# Fitting an antibody Fv to a bacterial AIG2-like protein

This site asks a binder to handle several kinds of chemistry at once. Acidic side chains sit beside a hydrophobic patch on the helices, while loops rich in glycine and serine expose backbone groups that need hydrogen-bond partners once water is displaced. The target is a bacterial gamma-glutamylcyclotransferase AIG2-like domain-containing protein.

Target sequence: MAELLFSYGTLRQRDVQLSTFGRELNGSDDAIVGYRLGWVTITDPHVIETSGSDRHPILKSGTPEDAVDGSVFEITDAELVAADEYEVDDYQRVQVPLRSGRQAWVYVFAG

Starting Fv: VH: QVQLVQSGAEVKKPGSSVKVSCKASGGTLRKYVVSWVRQAPGQGLEYLGYINQVFDVINYNEKFKGRVTITADKSTSTAYMELSSLRSEDTAVYYCARGRARIRFPNHGFDVWGQGTMVTVSS VL: DVVMTQSPLSLPVTLGQPASISCRSSQSVLDSDGYNSLNWFQQRPGQSPRRLIYKASNRASGVPDRFSGSGSGTDFTLKISRVEAEDVGVYYCMQNYHLPWTFGQGTKLEIK

The two are predicted to dock like this:
Amino acid sequence: MAELLFSYGTLRQRDVQLSTFGRELNGSDDAIVGYRLGWVTITDPHVIETSGSDRHPILKSGTPEDAVDGSVFEITDAELVAADEYEVDDYQRVQVPLRSGRQAWVYVFAG
Amino acid sequence: QVQLVQSGAEVKKPGSSVKVSCKASGGTLRKYVVSWVRQAPGQGLEYLGYINQVFDVINYNEKFKGRVTITADKSTSTAYMELSSLRSEDTAVYYCARGRARIRFPNHGFDVWGQGTMVTVSS
Amino acid sequence: DVVMTQSPLSLPVTLGQPASISCRSSQSVLDSDGYNSLNWFQQRPGQSPRRLIYKASNRASGVPDRFSGSGSGTDFTLKISRVEAEDVGVYYCMQNYHLPWTFGQGTKLEIK
């Protein structure tokens, strides 16, 4: 029961995987097609502290030639439930098509 | 508003074990990593390990591997650290601290600390 | 293990004057999103540590704005723009990027 999680951020780093999941994740390079990265800057100190960052990436519609490079990782159903529990306050999980033809989950800023 | 309340001071003999508790009051340990840190008298801070109850992940500092056991009880919002085979060098104040972790931005620092538990190891 | 080196280890300061504490890591703590997993803690005499700064430059809730953090990668600085009597204590930097997480030796700030 494997789920696919796409990341263009720090989850791609081994130390982040180990500290969060307790294991190295099985992953490969891929891309979200038809989108580009944008950014939201947060100035409210309360929101910065609770969300963990003063800026958050968002996915913006792009041309068919636009893509967001990243990695897709195999995670368990239990790990996906745990990830949802971490992110529910600030992020929503959506499914996106990848360049490889696979479908993967990605967390997008909900604010 | 949230406080981490630790168990009381302990005096132990070399070779024994100690188990320190850390309970959240006015808040929760859910969505948090609970870390354990010690401070020998007049010395700096030293990381022992952490527990992440959401992902069921435990990390131990290799320096203490085999002597430190970290556990938690989700129903009581309490984390525990047990140090075995105590030596005089283990005399220290033991702190718990929590830190929020997220998939996007892991490893938020230690935002709330317990009051500390003095453990004295003497013959 | 990543070694965190603080300088100075002892910092006598006149009330109302600025103070600056340096922290250097033996490995970069900068992630691929451009954030540094570098924290500053204050420990007043007889108290538990308290978080001052997270991610190198963000003040924690309730921390006065006279405290600021800066730096990236391996070199970091905590500044106090005007030292007050309540600032007496020991200041620690800590990295929580590479396991095991490690602290600097501490800098003891005193009023002279």

All structures and binding outcomes here come from computation, and none has been measured. Binder residues are labelled VH or VL and are numbered sequentially along each chain, without an antibody numbering scheme. Each mutant is made from the best design so far and compared with it.

## 1. VH V54L

VH V54L, in CDR-H2, leaves predicted binding about the same. Valine rests against target A82, E85 and Y86, and leucine touches the same residues. The extra carbon apparently finds nothing more to bury usefully, so valine stays.

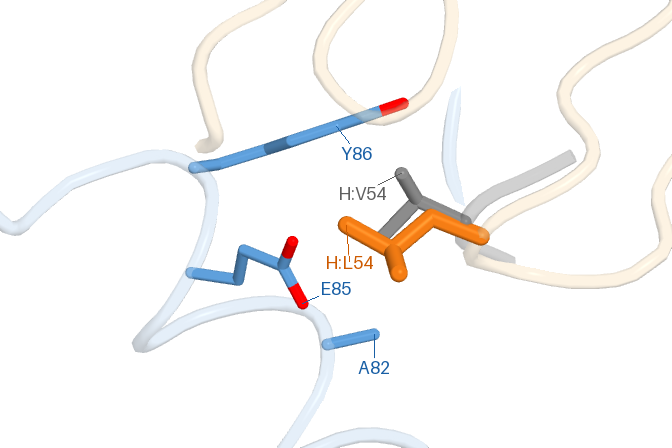
VH V54L beside target A82, E85 and Y86, with the old side chain in gray, the new one in orange and target residues in blue. Dashes in these pictures mark polar contacts in a single prediction; the text follows the consensus of the predictions, so the two can differ.

## 2. VH F105A

VH F105A, in CDR-H3, is predicted to strengthen binding. The phenylalanine leans on target S53, whereas alanine sits against target S51 and hydrogen-bonds through its backbone to target T10. Elsewhere, the VH K31 backbone gains a bond to target Y86, and VH R100 loses its salt bridge to target D89.

A plausible reading is that the ring keeps the loop's main chain away from a polar partner, and a methyl group lets it approach. The edit is carried forward.

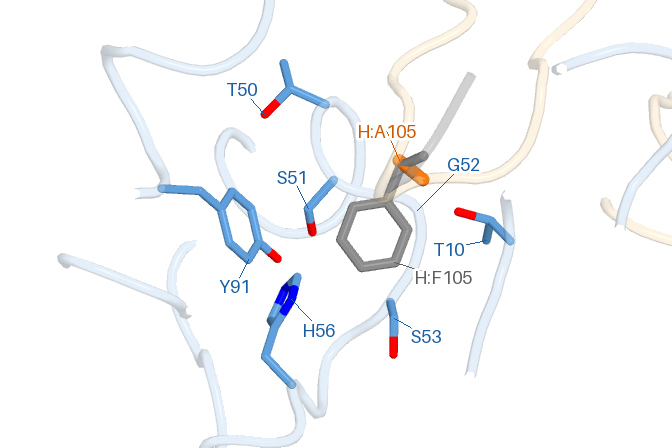
VH F105A with target T10, S51, S53 and H56.

## 3. VH R30N

With VH R30N, in CDR-H1, the Fv is less likely to bind, by the model. In the best design so far, this arginine forms a salt bridge with target D89 and a hydrogen bond to the backbone of target E85. Asparagine makes no lasting contact, and the binder shifts on the target. Being shorter and neutral, it probably cannot engage this acidic edge, and arginine is retained.

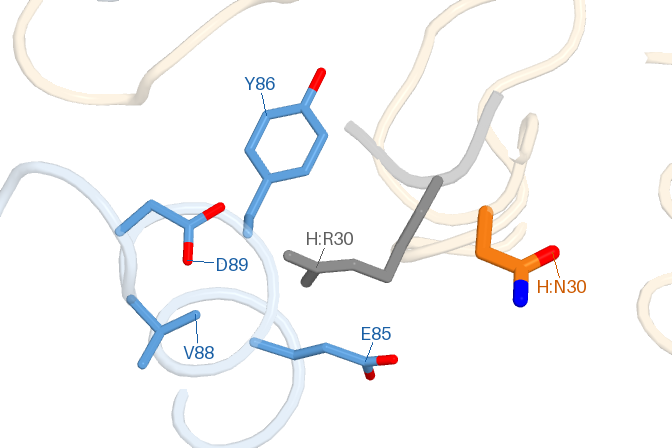
VH R30N near target E85, Y86, V88 and D89.

## 4. VH Y50F

The CDR-H2 edit VH Y50F makes little difference to predicted binding. Removing the hydroxyl removes a hydrogen bond to the backbone of target L18, but the ring still lies against target S19. That bond may be worth little more than the bonds to water it replaces. With no gain, tyrosine stays.

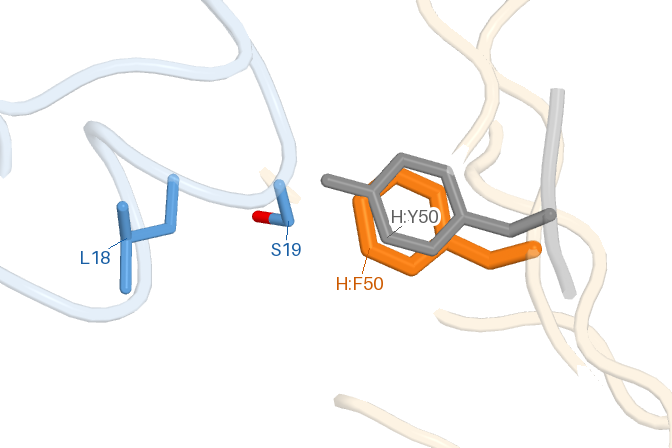
VH Y50F next to target L18 and S19.

## 5. VH N107R

VH N107R, in CDR-H3, is predicted to weaken binding greatly. The asparagine sits against target D15, so a positive charge might seem a natural partner. However, the mutant cannot be placed reliably on the target, which leaves no new contacts to interpret. Arginine may be too long for the space, though that is a guess. The edit is dropped.

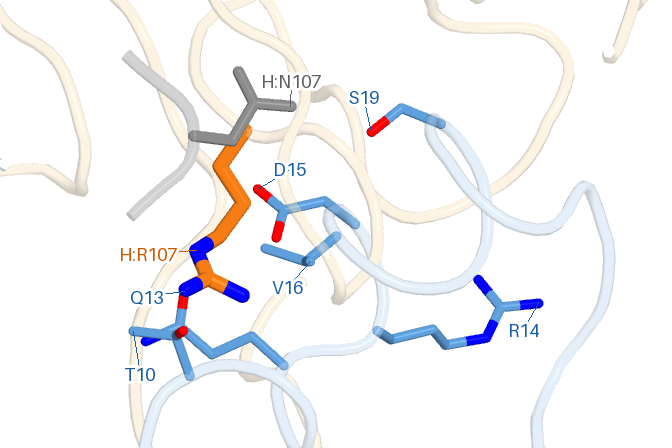
VH N107R laid onto the earlier design's pose, with target Q13, R14, D15 and V16.

## 6. VH F55M

By the model, the CDR-H2 mutant VH F55M is about as likely to bind as the best design so far. Phenylalanine covers the largely hydrophobic patch of target T20, F21, A82, A83 and Y86. Methionine keeps only F21, A82 and Y86 of these.

The binder also shifts, bringing VH R100 and VH A101 into contact with target Y86, which may offset the reduced coverage. Phenylalanine is kept.

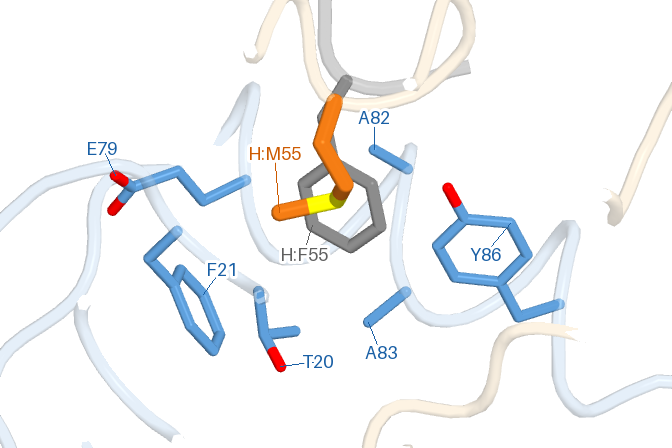
VH F55M against target T20, F21, A82, A83 and Y86.

## 7. VH F55Y

VH F55Y makes the Fv far less likely to bind, by the model. No trustworthy arrangement of the complex emerges, so any explanation rests on where the phenylalanine sits. Tyrosine would bring a hydroxyl into the patch around target F21 and A83, where it could be crowded or lack a partner. That would fit the milder result for flexible, nonpolar methionine. The edit is rejected.

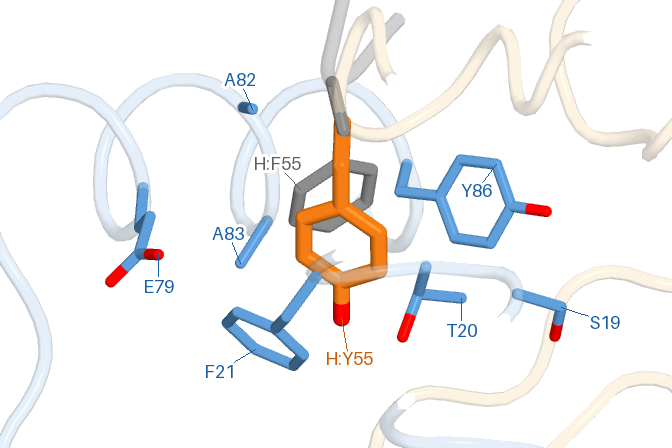
VH F55Y laid onto the earlier design's pose, among target T20, F21, E79, A82, A83 and Y86.

## 8. VH R30G

Weaker binding is predicted for VH R30G. Glycine has no side chain to reach target D89 or the backbone of target E85, and it finds no stable substitute. Asparagine and glycine differ considerably yet both lose, which suggests that arginine's reach and charge are what count. Arginine stays.

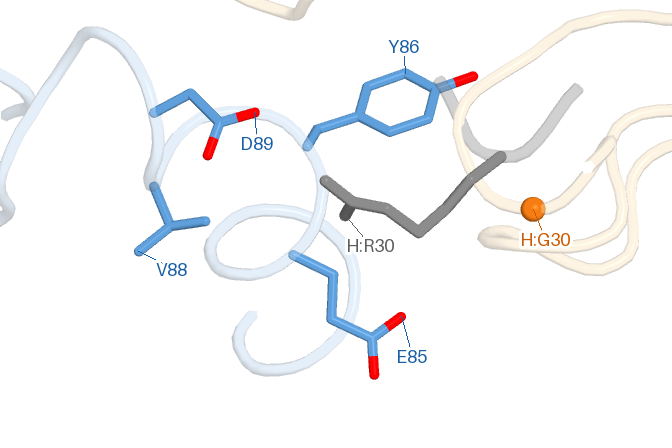
VH R30G near target E85, Y86, V88 and D89.

## 9. VH R104Q

VH R104Q, in CDR-H3, is predicted to strengthen binding by a large margin. Arginine lies among target Y8, Y91 and Y107 and hydrogen-bonds to Y8. Glutamine keeps those aromatic neighbours but bonds to the backbone of target F6 instead.

The surrounding interface changes too. VH R98 gains a salt bridge to target E49, while VH R100 loses one to target D90. Burying a charge is costly, so a shorter, neutral amide may suit this tyrosine-lined space better, although the wider rearrangement could also contribute. This mutant, VH R104Q/F105A, becomes the best design so far.

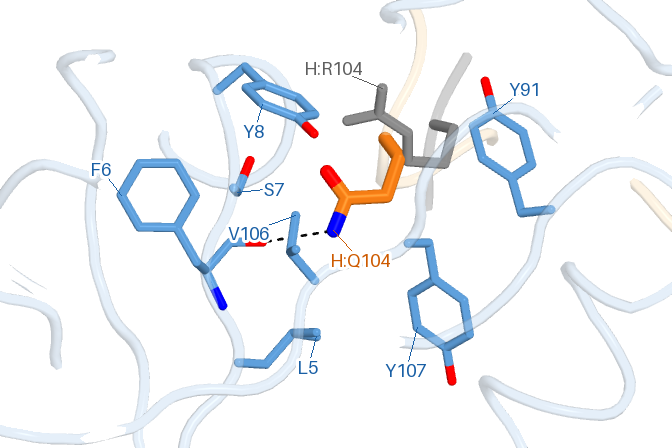
VH R104Q among target F6, Y8, Y91 and Y107.

## 10. VL D33E

The CDR-L1 edit VL D33E leaves the Fv less likely to bind, by the model. Aspartate rests against target R12. Glutamate keeps that contact and adds a salt bridge, but it also comes close to the negative charge of target D29, and VH Q104 loses its bond to the target F6 backbone. Repulsion and the disturbed CDR-H3 may together outweigh the new ion pair, and aspartate stays.

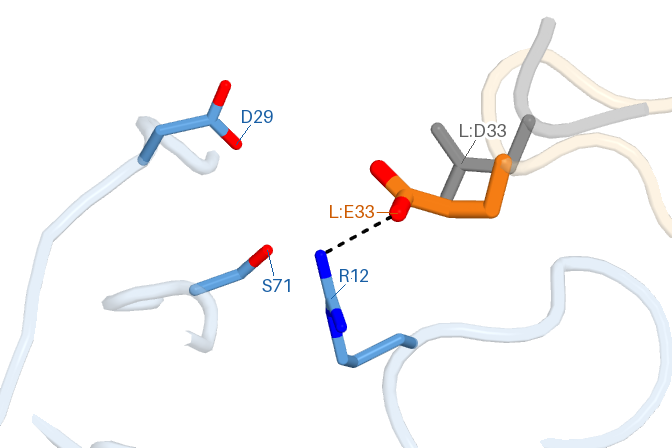
VL D33E with target R12, D29 and S71.

## 11. VH A105H

Much weaker binding is predicted for VH A105H. Alanine now touches target H56 and retains its backbone bond to target T10. Histidine gives up both and leans on target S53, as the original phenylalanine does. The salt bridge from VH R98 to target E49 also disappears.

Both rings tried here lack the T10 bond, which supports the idea that this position needs to be small. Alanine is kept.

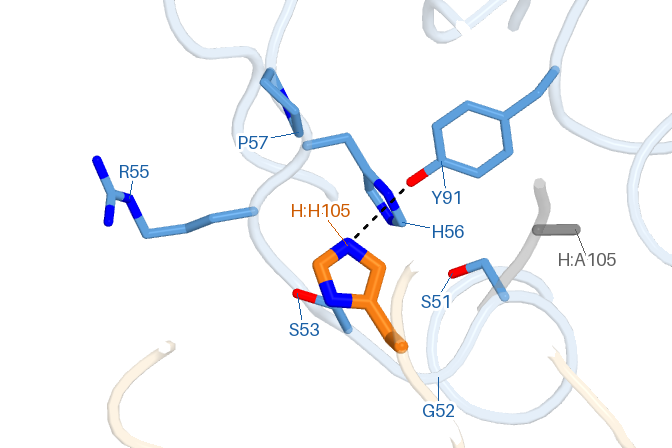
VH A105H, with the old binder laid onto the new pose, near target S51, S53 and H56.

## 12. VH R102N

VH R102N, in CDR-H3, leaves predicted binding essentially unchanged. Arginine forms salt bridges with target E87 and D90 and bonds to the backbone of target S51. Asparagine trades all of this for a bond to the backbone of target G52.

The contacts alone do not explain why the loss costs so little. Perhaps these ion pairs barely repay the cost of shedding water. Arginine remains.

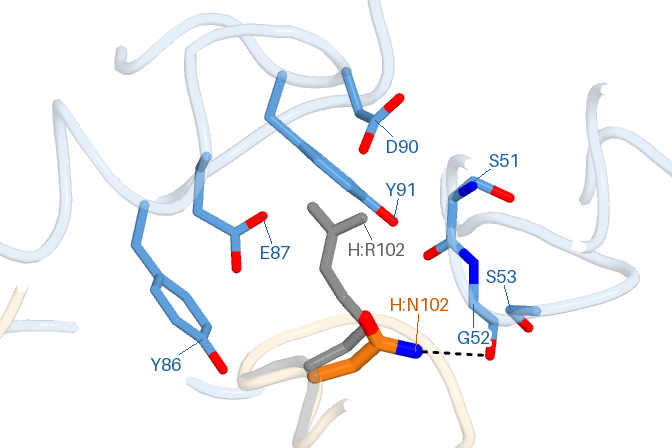
VH R102N with target S51, G52, E87 and D90.

## 13. VH F55M

VH F55M, now made alongside VH R104Q, is predicted to weaken binding sharply. Locally, methionine loses only target T20 from the patch that phenylalanine covers. Farther away, VH R98 loses target E49, and VH P106 parts from target W39 and S53.

The same edit is neutral in mutant 6, whose background differs only at VH position 104. The CDR-H3 arrangement that comes with glutamine may depend on the ring as an anchor, so tolerance in one background need not transfer to another. Phenylalanine stays.

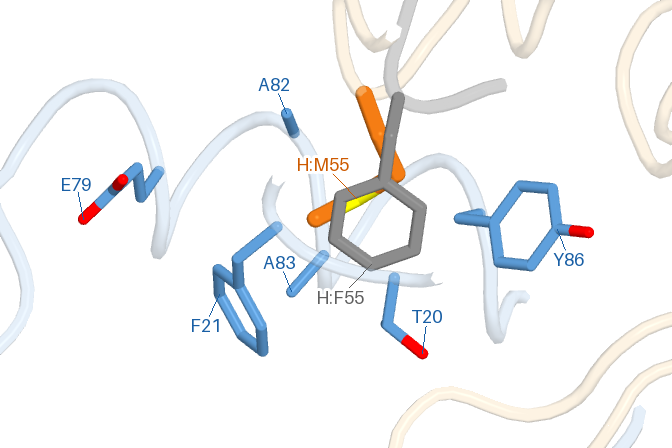
VH F55M beside target T20, F21, A82, A83 and Y86.

## 14. VH A101V

With VH A101V, in CDR-H3, the Fv is more likely to bind, by the model. Alanine contributes only a backbone hydrogen bond to target Y86. Valine preserves it and also nestles against target V16, S19 and T20, probably filling space that alanine leaves empty. The gain comes even though VH Q104 loses its bond to target F6, so that bond appears dispensable. The edit is carried forward.

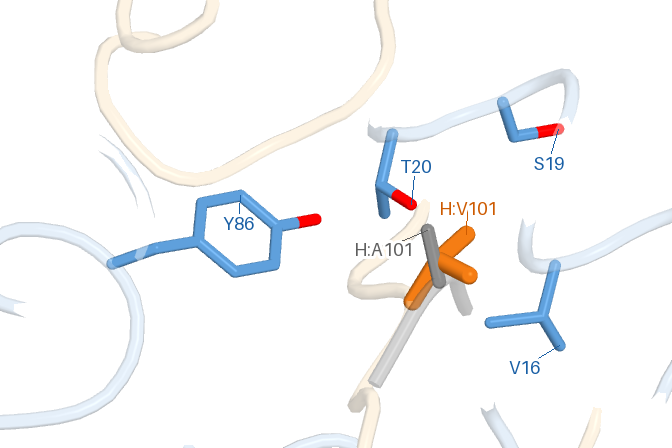
VH A101V with target V16, S19, T20 and Y86.

## The resulting design

The best design overall is VH A101V/R104Q/F105A with VL unchanged. By the model, it is far more likely to bind than the starting Fv, and its interface is predicted with confidence.

Final Fv: VH: QVQLVQSGAEVKKPGSSVKVSCKASGGTLRKYVVSWVRQAPGQGLEYLGYINQVFDVINYNEKFKGRVTITADKSTSTAYMELSSLRSEDTAVYYCARGRVRIQAPNHGFDVWGQGTMVTVSS VL: DVVMTQSPLSLPVTLGQPASISCRSSQSVLDSDGYNSLNWFQQRPGQSPRRLIYKASNRASGVPDRFSGSGSGTDFTLKISRVEAEDVGVYYCMQNYHLPWTFGQGTKLEIK

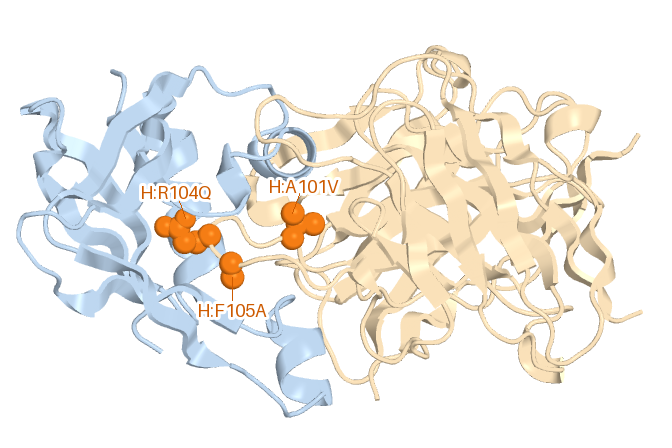
The whole final complex, with the target in pale blue, the binder in pale orange and side chains that differ from the start as orange spheres.

## What this target wants from a binder

The predictions favor a CDR-H3 that brings its main chain close to the target, with the backbone of VH residues 102 to 105 hydrogen-bonding to target T10. They favor a compact hydrophobe at VH 101, a neutral amide among the target's tyrosines at VH 104, and a small side chain at VH 105.

Outside that loop, they favor phenylalanine at VH 55 for the hydrophobic patch and a long, positive side chain at VH 30 for target E85 and D89. VH 50, 54 and 102 each tolerate the one substitution tried, without benefit.

The predictions argue against rings at VH 105, arginine at VH 104 or 107, and a longer acid at VL 33. At VH 55 they disfavor tyrosine, and also methionine once VH Q104 is in place.